# Side-chain replacements in a minibinder against a C4-type zinc ribbon protein

The target was a C4-type zinc ribbon domain-containing protein from the FCB group.

Target sequence: MKEHAVKEELEHLVILNDIELLIDDLGKGNDAIERELGFDVSRKSDLEEARNRTRDKCNADLLRRYDRIRRKYGRVIAPVFDGVCYGCFQRLPTQLAQENRNEEILSCPHCGRFLYFMR

Starting binder: MKKKIKKKLIKRVRSSKDDDSTYMISIMRLLKSIIDRSDDDDDREEGKEIYEAVYRIVRIKLINKELESQ

Predicted structure:
Amino acid sequence: MKEHAVKEELEHLVILNDIELLIDDLGKGNDAIERELGFDVSRKSDLEEARNRTRDKCNADLLRRYDRIRRKYGRVIAPVFDGVCYGCFQRLPTQLAQENRNEEILSCPHCGRFLYFMR
Amino acid sequence: MKKKIKKKLIKRVRSSKDDDSTYMISIMRLLKSIIDRSDDDDDREEGKEIYEAVYRIVRIKLINKELESQ
């Protein structure tokens, strides 16, 4: 598979959002759902450590924006495919619908989420 | 969302050895096709729920890989 350039700051936010959402799901007590989906619940402490390390790597201004969206929606990173933001499921303006925009930090004009462009 | 369809998707994604990005793109293509063609709000909402279920599985697979590469 060809390597796609992705801004490092965006990759940190993507990983962070995935980690924090899983932590939230695990914090609901019974971890049976996440175990059924394939997560080894004995690794919860590893997950918490990964969260802290990832937050330390994040740009402070971007992390503040991330945390605001995280409180509002939960899912902060929105995949973009074929011109659609998969956070709010609205079609993006044409200039944002171009592919391979992951070297930029871009936001959805409808929901504010950070965009991650899928190939 | 119909439980049978969601169960089948979950089972297929969990057992897959393929790149998780490939499954996400395939589901996104399917969902976009449903969104573009459907006048029925129930079908569109079901498509979004399927996407969210598959994304949750893919997220767990990606996190497992991240933890293994520490």

All structures and binding effects here are model predictions, and experiments might show something different.

## Step 1: I10V and E52Y

Together, I10V and E52Y left computed binding about level with the starting design, which remained the current lead. Binder position 10, in helix 1, had no steady target contact as either isoleucine or valine. In helix 3, Glu52 had formed a salt bridge with the target's Arg75. Tyr52 instead lay against the target's Arg75 and Phe89 and hydrogen-bonded to the Gly87 backbone. The new contacts may have been offset by the loss of the charge pair and of binder Tyr55's packing on Arg75.

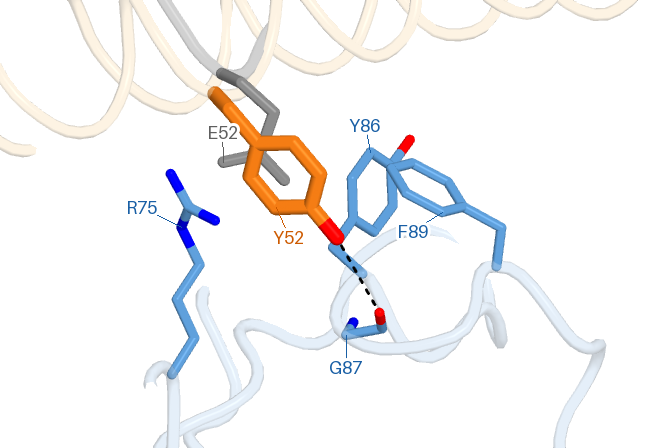
E52Y beside the target's Arg75, Tyr86, Gly87 and Phe89, with the old side chain gray, the new one orange and target residues blue. Here and below, any dashes link polar atoms that lie close in one sampled model; the text follows the consensus of the predictions, so the two can differ.

## Step 2: D19A and L67I

The pair D19A and L67I underperformed the current lead in silico, and the variant could not be placed reliably on the target. The binder's Asp19, in a loop, had only grazed target Met1, while Leu67, late in helix 3, had rested on target Arg43 and Asp46. Isoleucine branches closer to the backbone than leucine and may have fitted less well there, but the effects of the two replacements could not be separated.

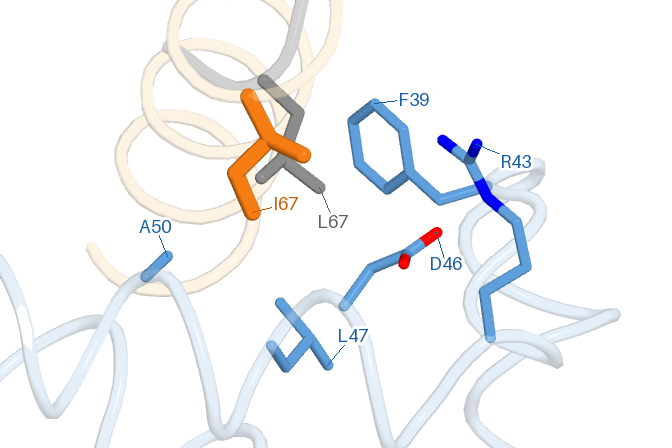
L67I with the target's Phe39, Arg43, Asp46, Leu47 and Ala50.

## Step 3: Y51F

Y51F was predicted to strengthen binding and became the current lead. This helix 3 position packed against the target's Tyr86 and Phe89 both before and after losing its hydroxyl. A wholly nonpolar ring plausibly suited those aromatic neighbors better, since burying a hydroxyl without a partner is costly.

The pose also shifted. Binder Ile35 reached target Phe89, and binder Lys32 moved its packing from target Asp82 to Tyr86. The binder's Arg14 lost a hydrogen bond to the target's Glu36 backbone, and its Arg29 came near the like-charged target Arg119.

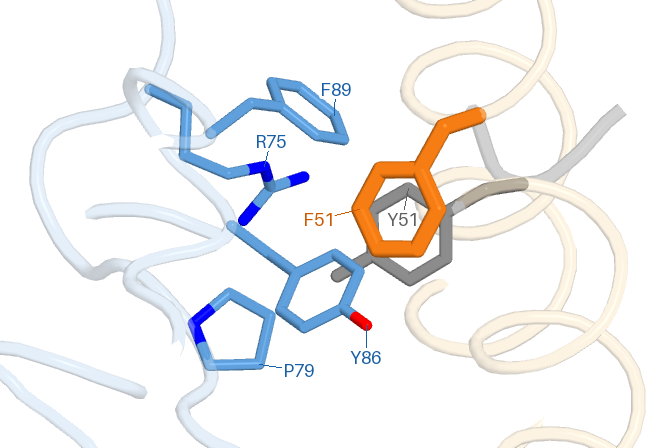
Y51F among the target's Arg75, Pro79, Tyr86 and Phe89.

## Step 4: R29E and I60P

Computed binding went down sharply with R29E and I60P, and no dependable pose emerged. In the current lead, Arg29 of binder helix 2 lay on target Phe81 and paired with Asp82, close to Arg119. Ile60 of helix 3 sat against the target's hydrophobic Leu22, Leu37 and Phe39. Proline lacks a backbone NH and tends to bend a helix, making it the natural suspect, although this step alone could not clear the charge reversal.

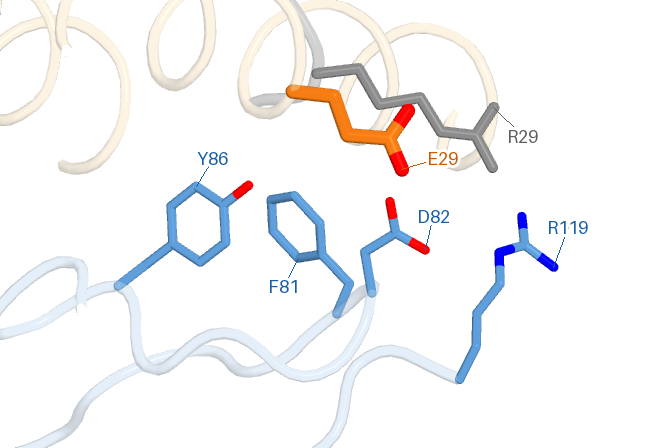
R29E near the target's Phe81, Asp82, Tyr86 and Arg119.

## Step 5: K48Q

The K48Q variant was predicted to bind worse than the current lead. Lysine and glutamine at this helix 3 position both touched the target's Phe89, so the contacts did not explain the decline. Lysine's longer hydrocarbon stretch and positive charge may make it the better partner for an aromatic ring.

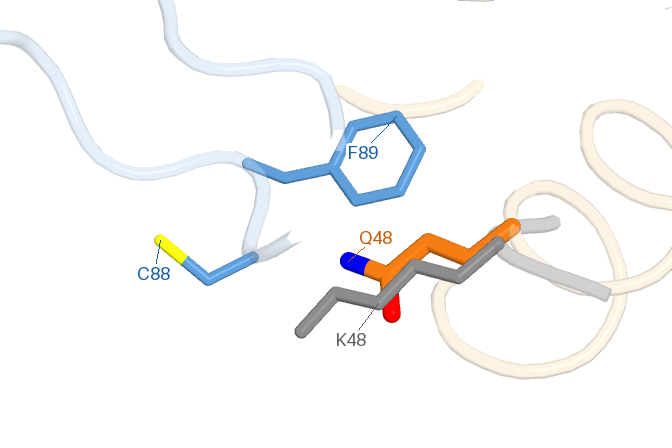
K48Q next to the target's Cys88 and Phe89.

## Step 6: G47L

G47L was predicted to be harmful. Neither glycine nor leucine at this helix 3 position made a steady contact with the target. Leucine usually favors a helix more than glycine does, so the cause may have been crowding within the binder, though the interface offered no evidence for it.

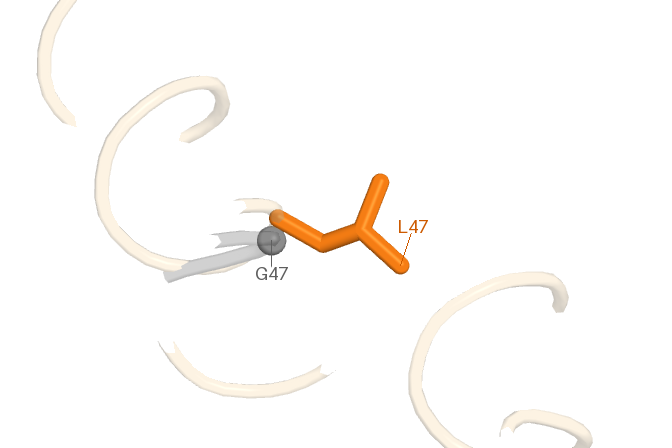
G47L, with no target residue near enough to be drawn.

## Step 7: F51L and I63H

With F51L and I63H, the binder underperformed the current lead in silico by a wide margin and had no trustworthy pose. Both replacements were in helix 3, where Phe51 had met the target's Tyr86 and Phe89 and Ile63 had met its Asp18. One removed an aromatic ring and the other put a polar ring in place of an aliphatic group. Either or both could have been responsible.

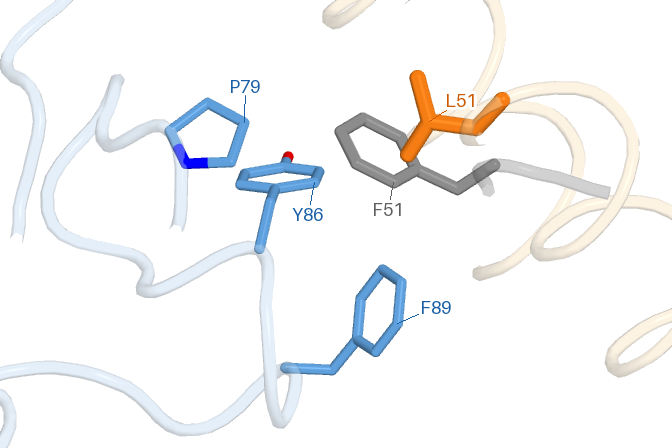
F51L with the target's Pro79, Tyr86 and Phe89.

## Step 8: K48I and Y55A

Combining K48I with Y55A was predicted to weaken binding greatly, and the binder's placement became uncertain. Its Lys48 had leaned on target Phe89, and its Tyr55, two turns further along helix 3, had covered target Arg75 and Pro79. Alanine could hardly fill the space of that ring. However, position 48 had already appeared sensitive in step 5, so the loss could not be assigned to Y55A alone.

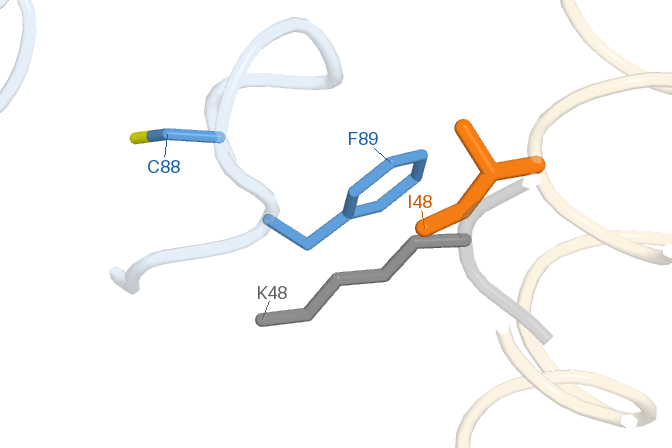
K48I beside the target's Cys88 and Phe89.

## Step 9: R14F and F51L

R14F with F51L was predicted to bind far worse, again without a reliable pose. Arg14 in binder helix 1 had rested against the target's Glu36, an acidic neighbor that phenylalanine would not complement. Leucine again displaced the ring that had faced target Tyr86 and Phe89. Two large losses sharing F51L cast suspicion on it, but it was never tested alone.

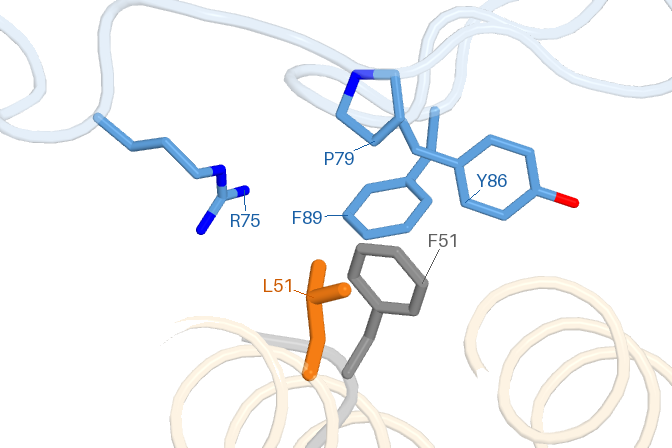
F51L with the target's Arg75, Pro79, Tyr86 and Phe89.

## Step 10: I60P and I63V

Computed binding went down when I60P was paired with I63V. The binder adopted a shifted pose in which Pro60 kept the contact with target Leu22 but lost Leu37 and Phe39. Val63 still touched target Asp18, as isoleucine had, while binder Asn64 came away from Phe39. Poorer coverage of this hydrophobic patch by helix 3 was a likely contributor.

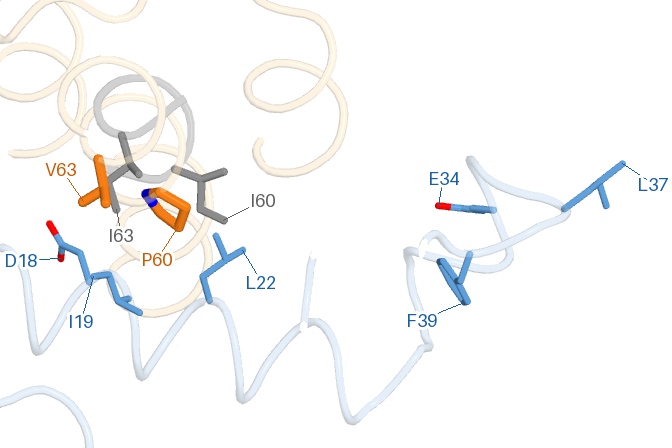
I60P and I63V facing the target's Asp18, Ile19, Leu22, Glu34, Leu37 and Phe39.

## Step 11: I25T and R29K

Two replacements in helix 2, I25T and R29K, were together predicted to weaken binding. Binder Ile25 had packed against the target's Phe81 and Arg119, whereas the smaller, more polar threonine only brushed Phe81. Lys29 kept the positive charge but held no steady contact, giving up arginine's packing on Phe81 and salt bridge to target Asp82. Binder Met28 also lost target Tyr86 and Met118, suggesting that this stretch of helix had loosened.

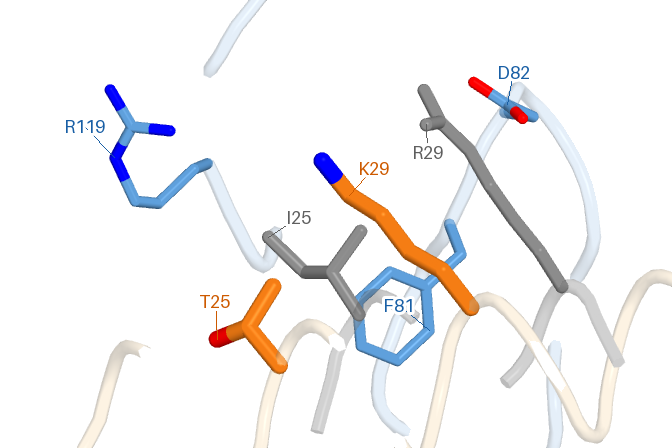
R29K and I25T by the target's Phe81, Asp82 and Arg119.

## Step 12: E52Q and Y55Q

E52Q and Y55Q were predicted to be very harmful in combination, leaving no credible pose. Both helix 3 residues had engaged the target's Arg75, Glu52 through a salt bridge and Tyr55 through packing that extended to Pro79. Glutamine supplied neither the charge nor the ring. Removing both at once may have left that arginine without a suitable partner.

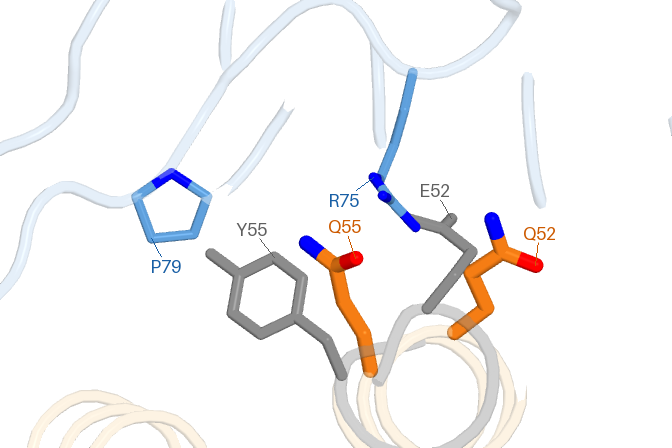
Y55Q and E52Q with the target's Arg75 and Pro79.

## Step 13: I60P

On its own, I60P drove computed binding far down, and the complex could not be modelled with confidence. This replacement was therefore enough to cause a loss like that of step 4. Proline probably distorted helix 3 while removing the bulk that had met target Leu22, Leu37 and Phe39. Why the decline was milder alongside I63V in step 10 remained unclear.

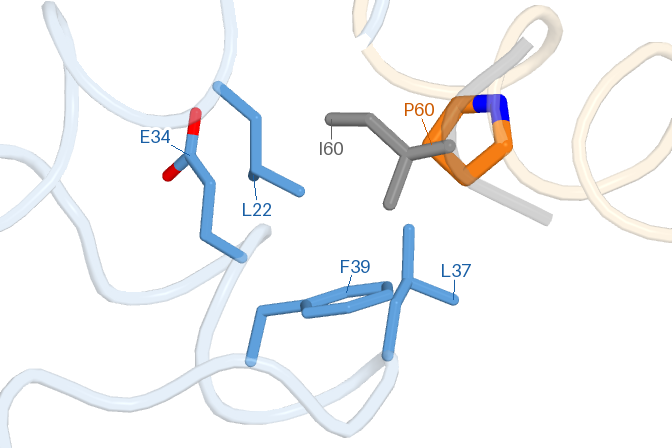
I60P, with the variant laid onto the earlier design's pose, near the target's Leu22, Glu34, Leu37 and Phe39.

## Step 14: R56Q

R56Q was predicted to be harmless but no real help, so the current lead stayed. Arg56 in binder helix 3 had formed a salt bridge with target Asp25, packed on Leu21 and hydrogen-bonded to the Leu21 backbone. Gln56 exchanged all of this for a hydrogen bond to target Arg75, and binder Ile63 gained contact with target Leu22. Those gains may have compensated, and the salt bridge appeared dispensable.

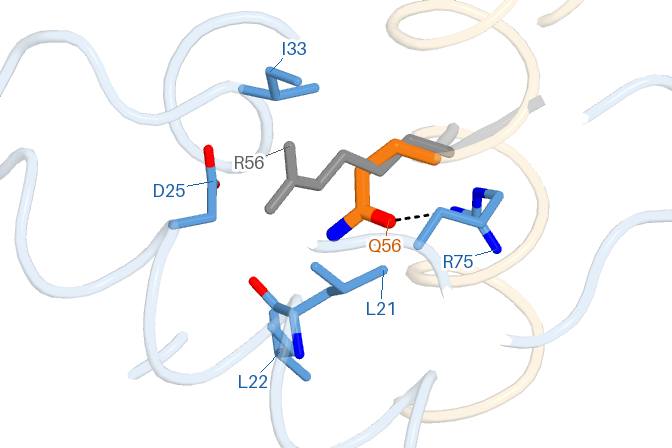
R56Q amid the target's Leu21, Leu22, Asp25, Ile33 and Arg75.

## Step 15: E52Y

Made alone on the current lead, E52Y underperformed in silico. The binder's new tyrosine packed against target Arg75 and Phe89 and hydrogen-bonded to the Tyr86 and Gly87 backbones, but the salt bridge to Arg75 was gone. Step 1 had been neutral with I10V present and tyrosine at position 51. Across both settings, the added contacts seemed at best to repay the lost charge pair.

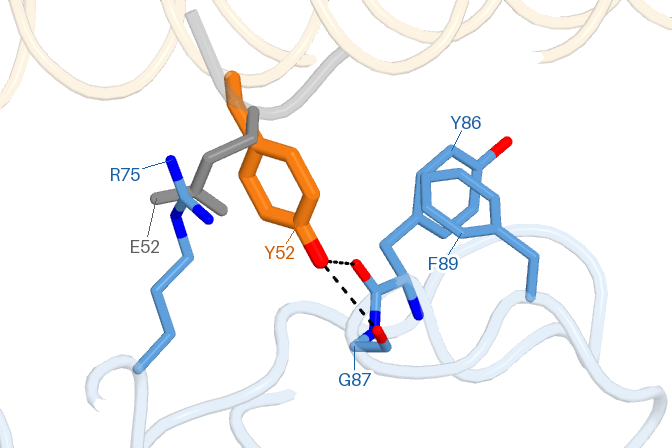
E52Y with the target's Arg75, Tyr86, Gly87 and Phe89.

## Step 16: R29F

The R29F variant was predicted to bind worse. Phenylalanine in helix 2 kept the contact with target Phe81 and removed the positive charge near Arg119, but it also gave up the salt bridge to Asp82. With charged target residues on either side, a purely nonpolar group was apparently a poor exchange.

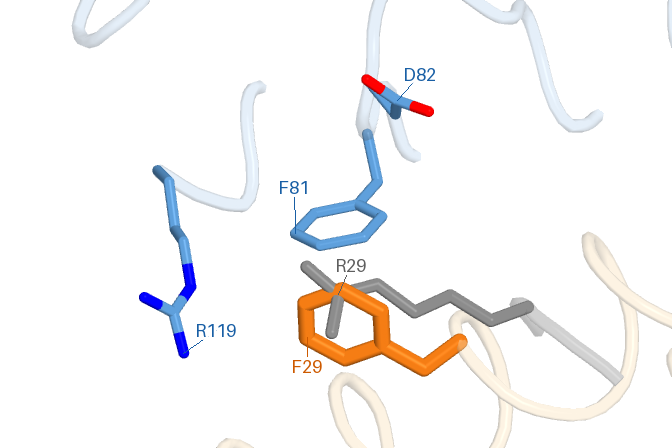
R29F near the target's Phe81, Asp82 and Arg119.

## Step 17: F51I

F51I left computed binding essentially unchanged and was not carried forward. Isoleucine met the same target rings, Tyr86 and Phe89. Elsewhere, binder Arg14 regained its hydrogen bond to the target's Glu36 backbone, while binder Met28 lost target Pro79 and Met118. Position 51 thus did not require an aromatic ring, and the losses in steps 7 and 9 may have reflected leucine's shape or the accompanying replacements.

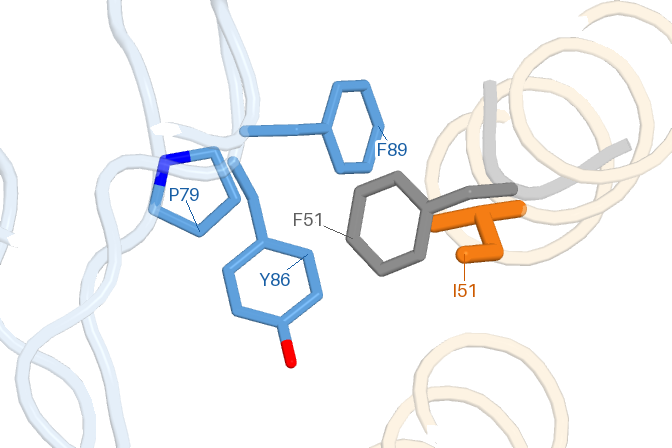
F51I beside the target's Pro79, Tyr86 and Phe89.

## Step 18: R29E and I35L

The helix 2 pair R29E and I35L outperformed the current lead in silico by a large margin and took its place. Glu29 kept the packing on target Phe81 and formed a salt bridge with Arg119, giving up the pairing with Asp82 but turning a likely repulsion into an attraction. Leu35 reached both target Tyr86 and Phe89, where isoleucine had reached only Phe89.

Binder Lys32 moved from target Val84 and Tyr86 onto Phe81 and Asp82, and binder Ile57 picked up target Ile33. Better charge matching and fuller coverage of the aromatic surface were both plausible causes, but neither replacement was tested alone.

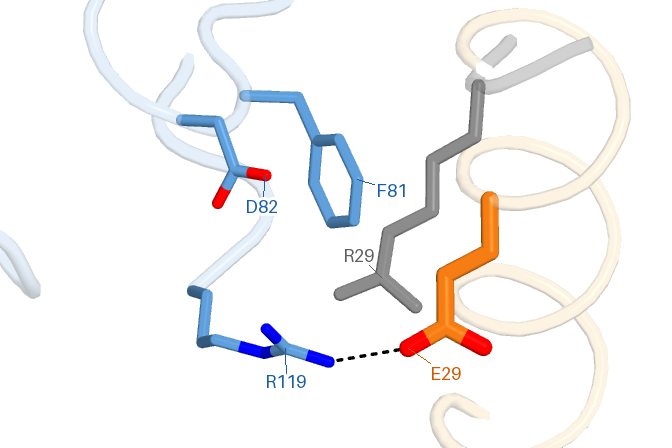
R29E with the target's Phe81, Asp82 and Arg119.

## Step 19: L67P

L67P was predicted to weaken binding severely. Binder Leu67 had by then settled against the target's Phe39, and proline made no steady contact. Further back along helix 3, Ile57 lost target Ile33, Ile60 lost target Glu34, and Arg56 came near the like-charged target Arg75. Even near the chain's end, proline appeared to disturb how the helix was seated.

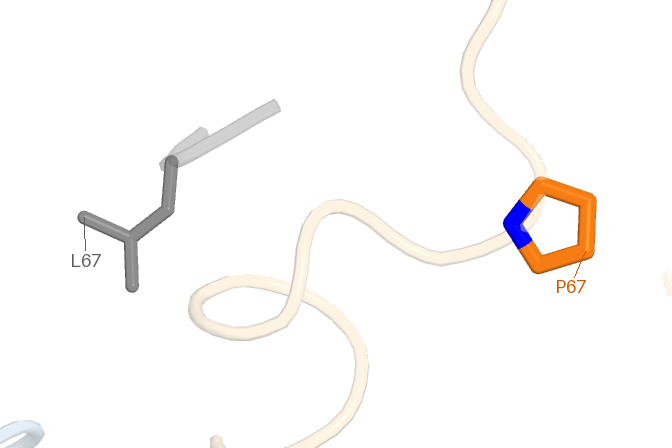
L67P, with the old binder laid onto the new pose and no target residue close enough to be drawn.

## The final design

The best design came from step 18 and carried R29E, I35L and Y51F. It was predicted to bind far better than the starting binder, with a confidently modelled interface.

Final binder: MKKKIKKKLIKRVRSSKDDDSTYMISIMELLKSILDRSDDDDDREEGKEIFEAVYRIVRIKLINKELESQ

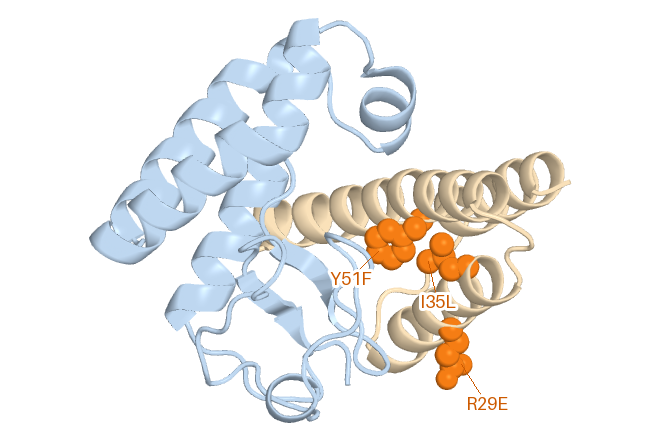
The whole final complex, with the target pale blue, the binder pale orange and the side chains that differ from the start as orange spheres.

## What the predictions favor

The predictions favor nonpolar coverage of the target's Phe81, Tyr86 and Phe89. In the final design, binder Ile25 and Met28 lay on Phe81, while Leu35 and Phe51 shared Tyr86 and Phe89. Position 51 did better as phenylalanine than as tyrosine and tolerated isoleucine. Lys48, also on Phe89, was preferred to glutamine.

Around that surface, the predictions favor acidic partners for the target's arginines: binder Glu52 for Arg75, with the Tyr55 ring alongside, and Glu29 for Arg119. The support for Glu29 came only in combination with Leu35. Binder Arg56 could give way to glutamine at little computed cost.

On the target's helical side, they favor an unbroken helix 3, with hydrophobic Ile60 and Leu67 against target Phe39 and Ile63 against target Ile15, Asp18 and Ile19. They argue against proline at binder positions 60 and 67, leucine at 47, phenylalanine at 29, and giving up the charge at 52 for extra packing.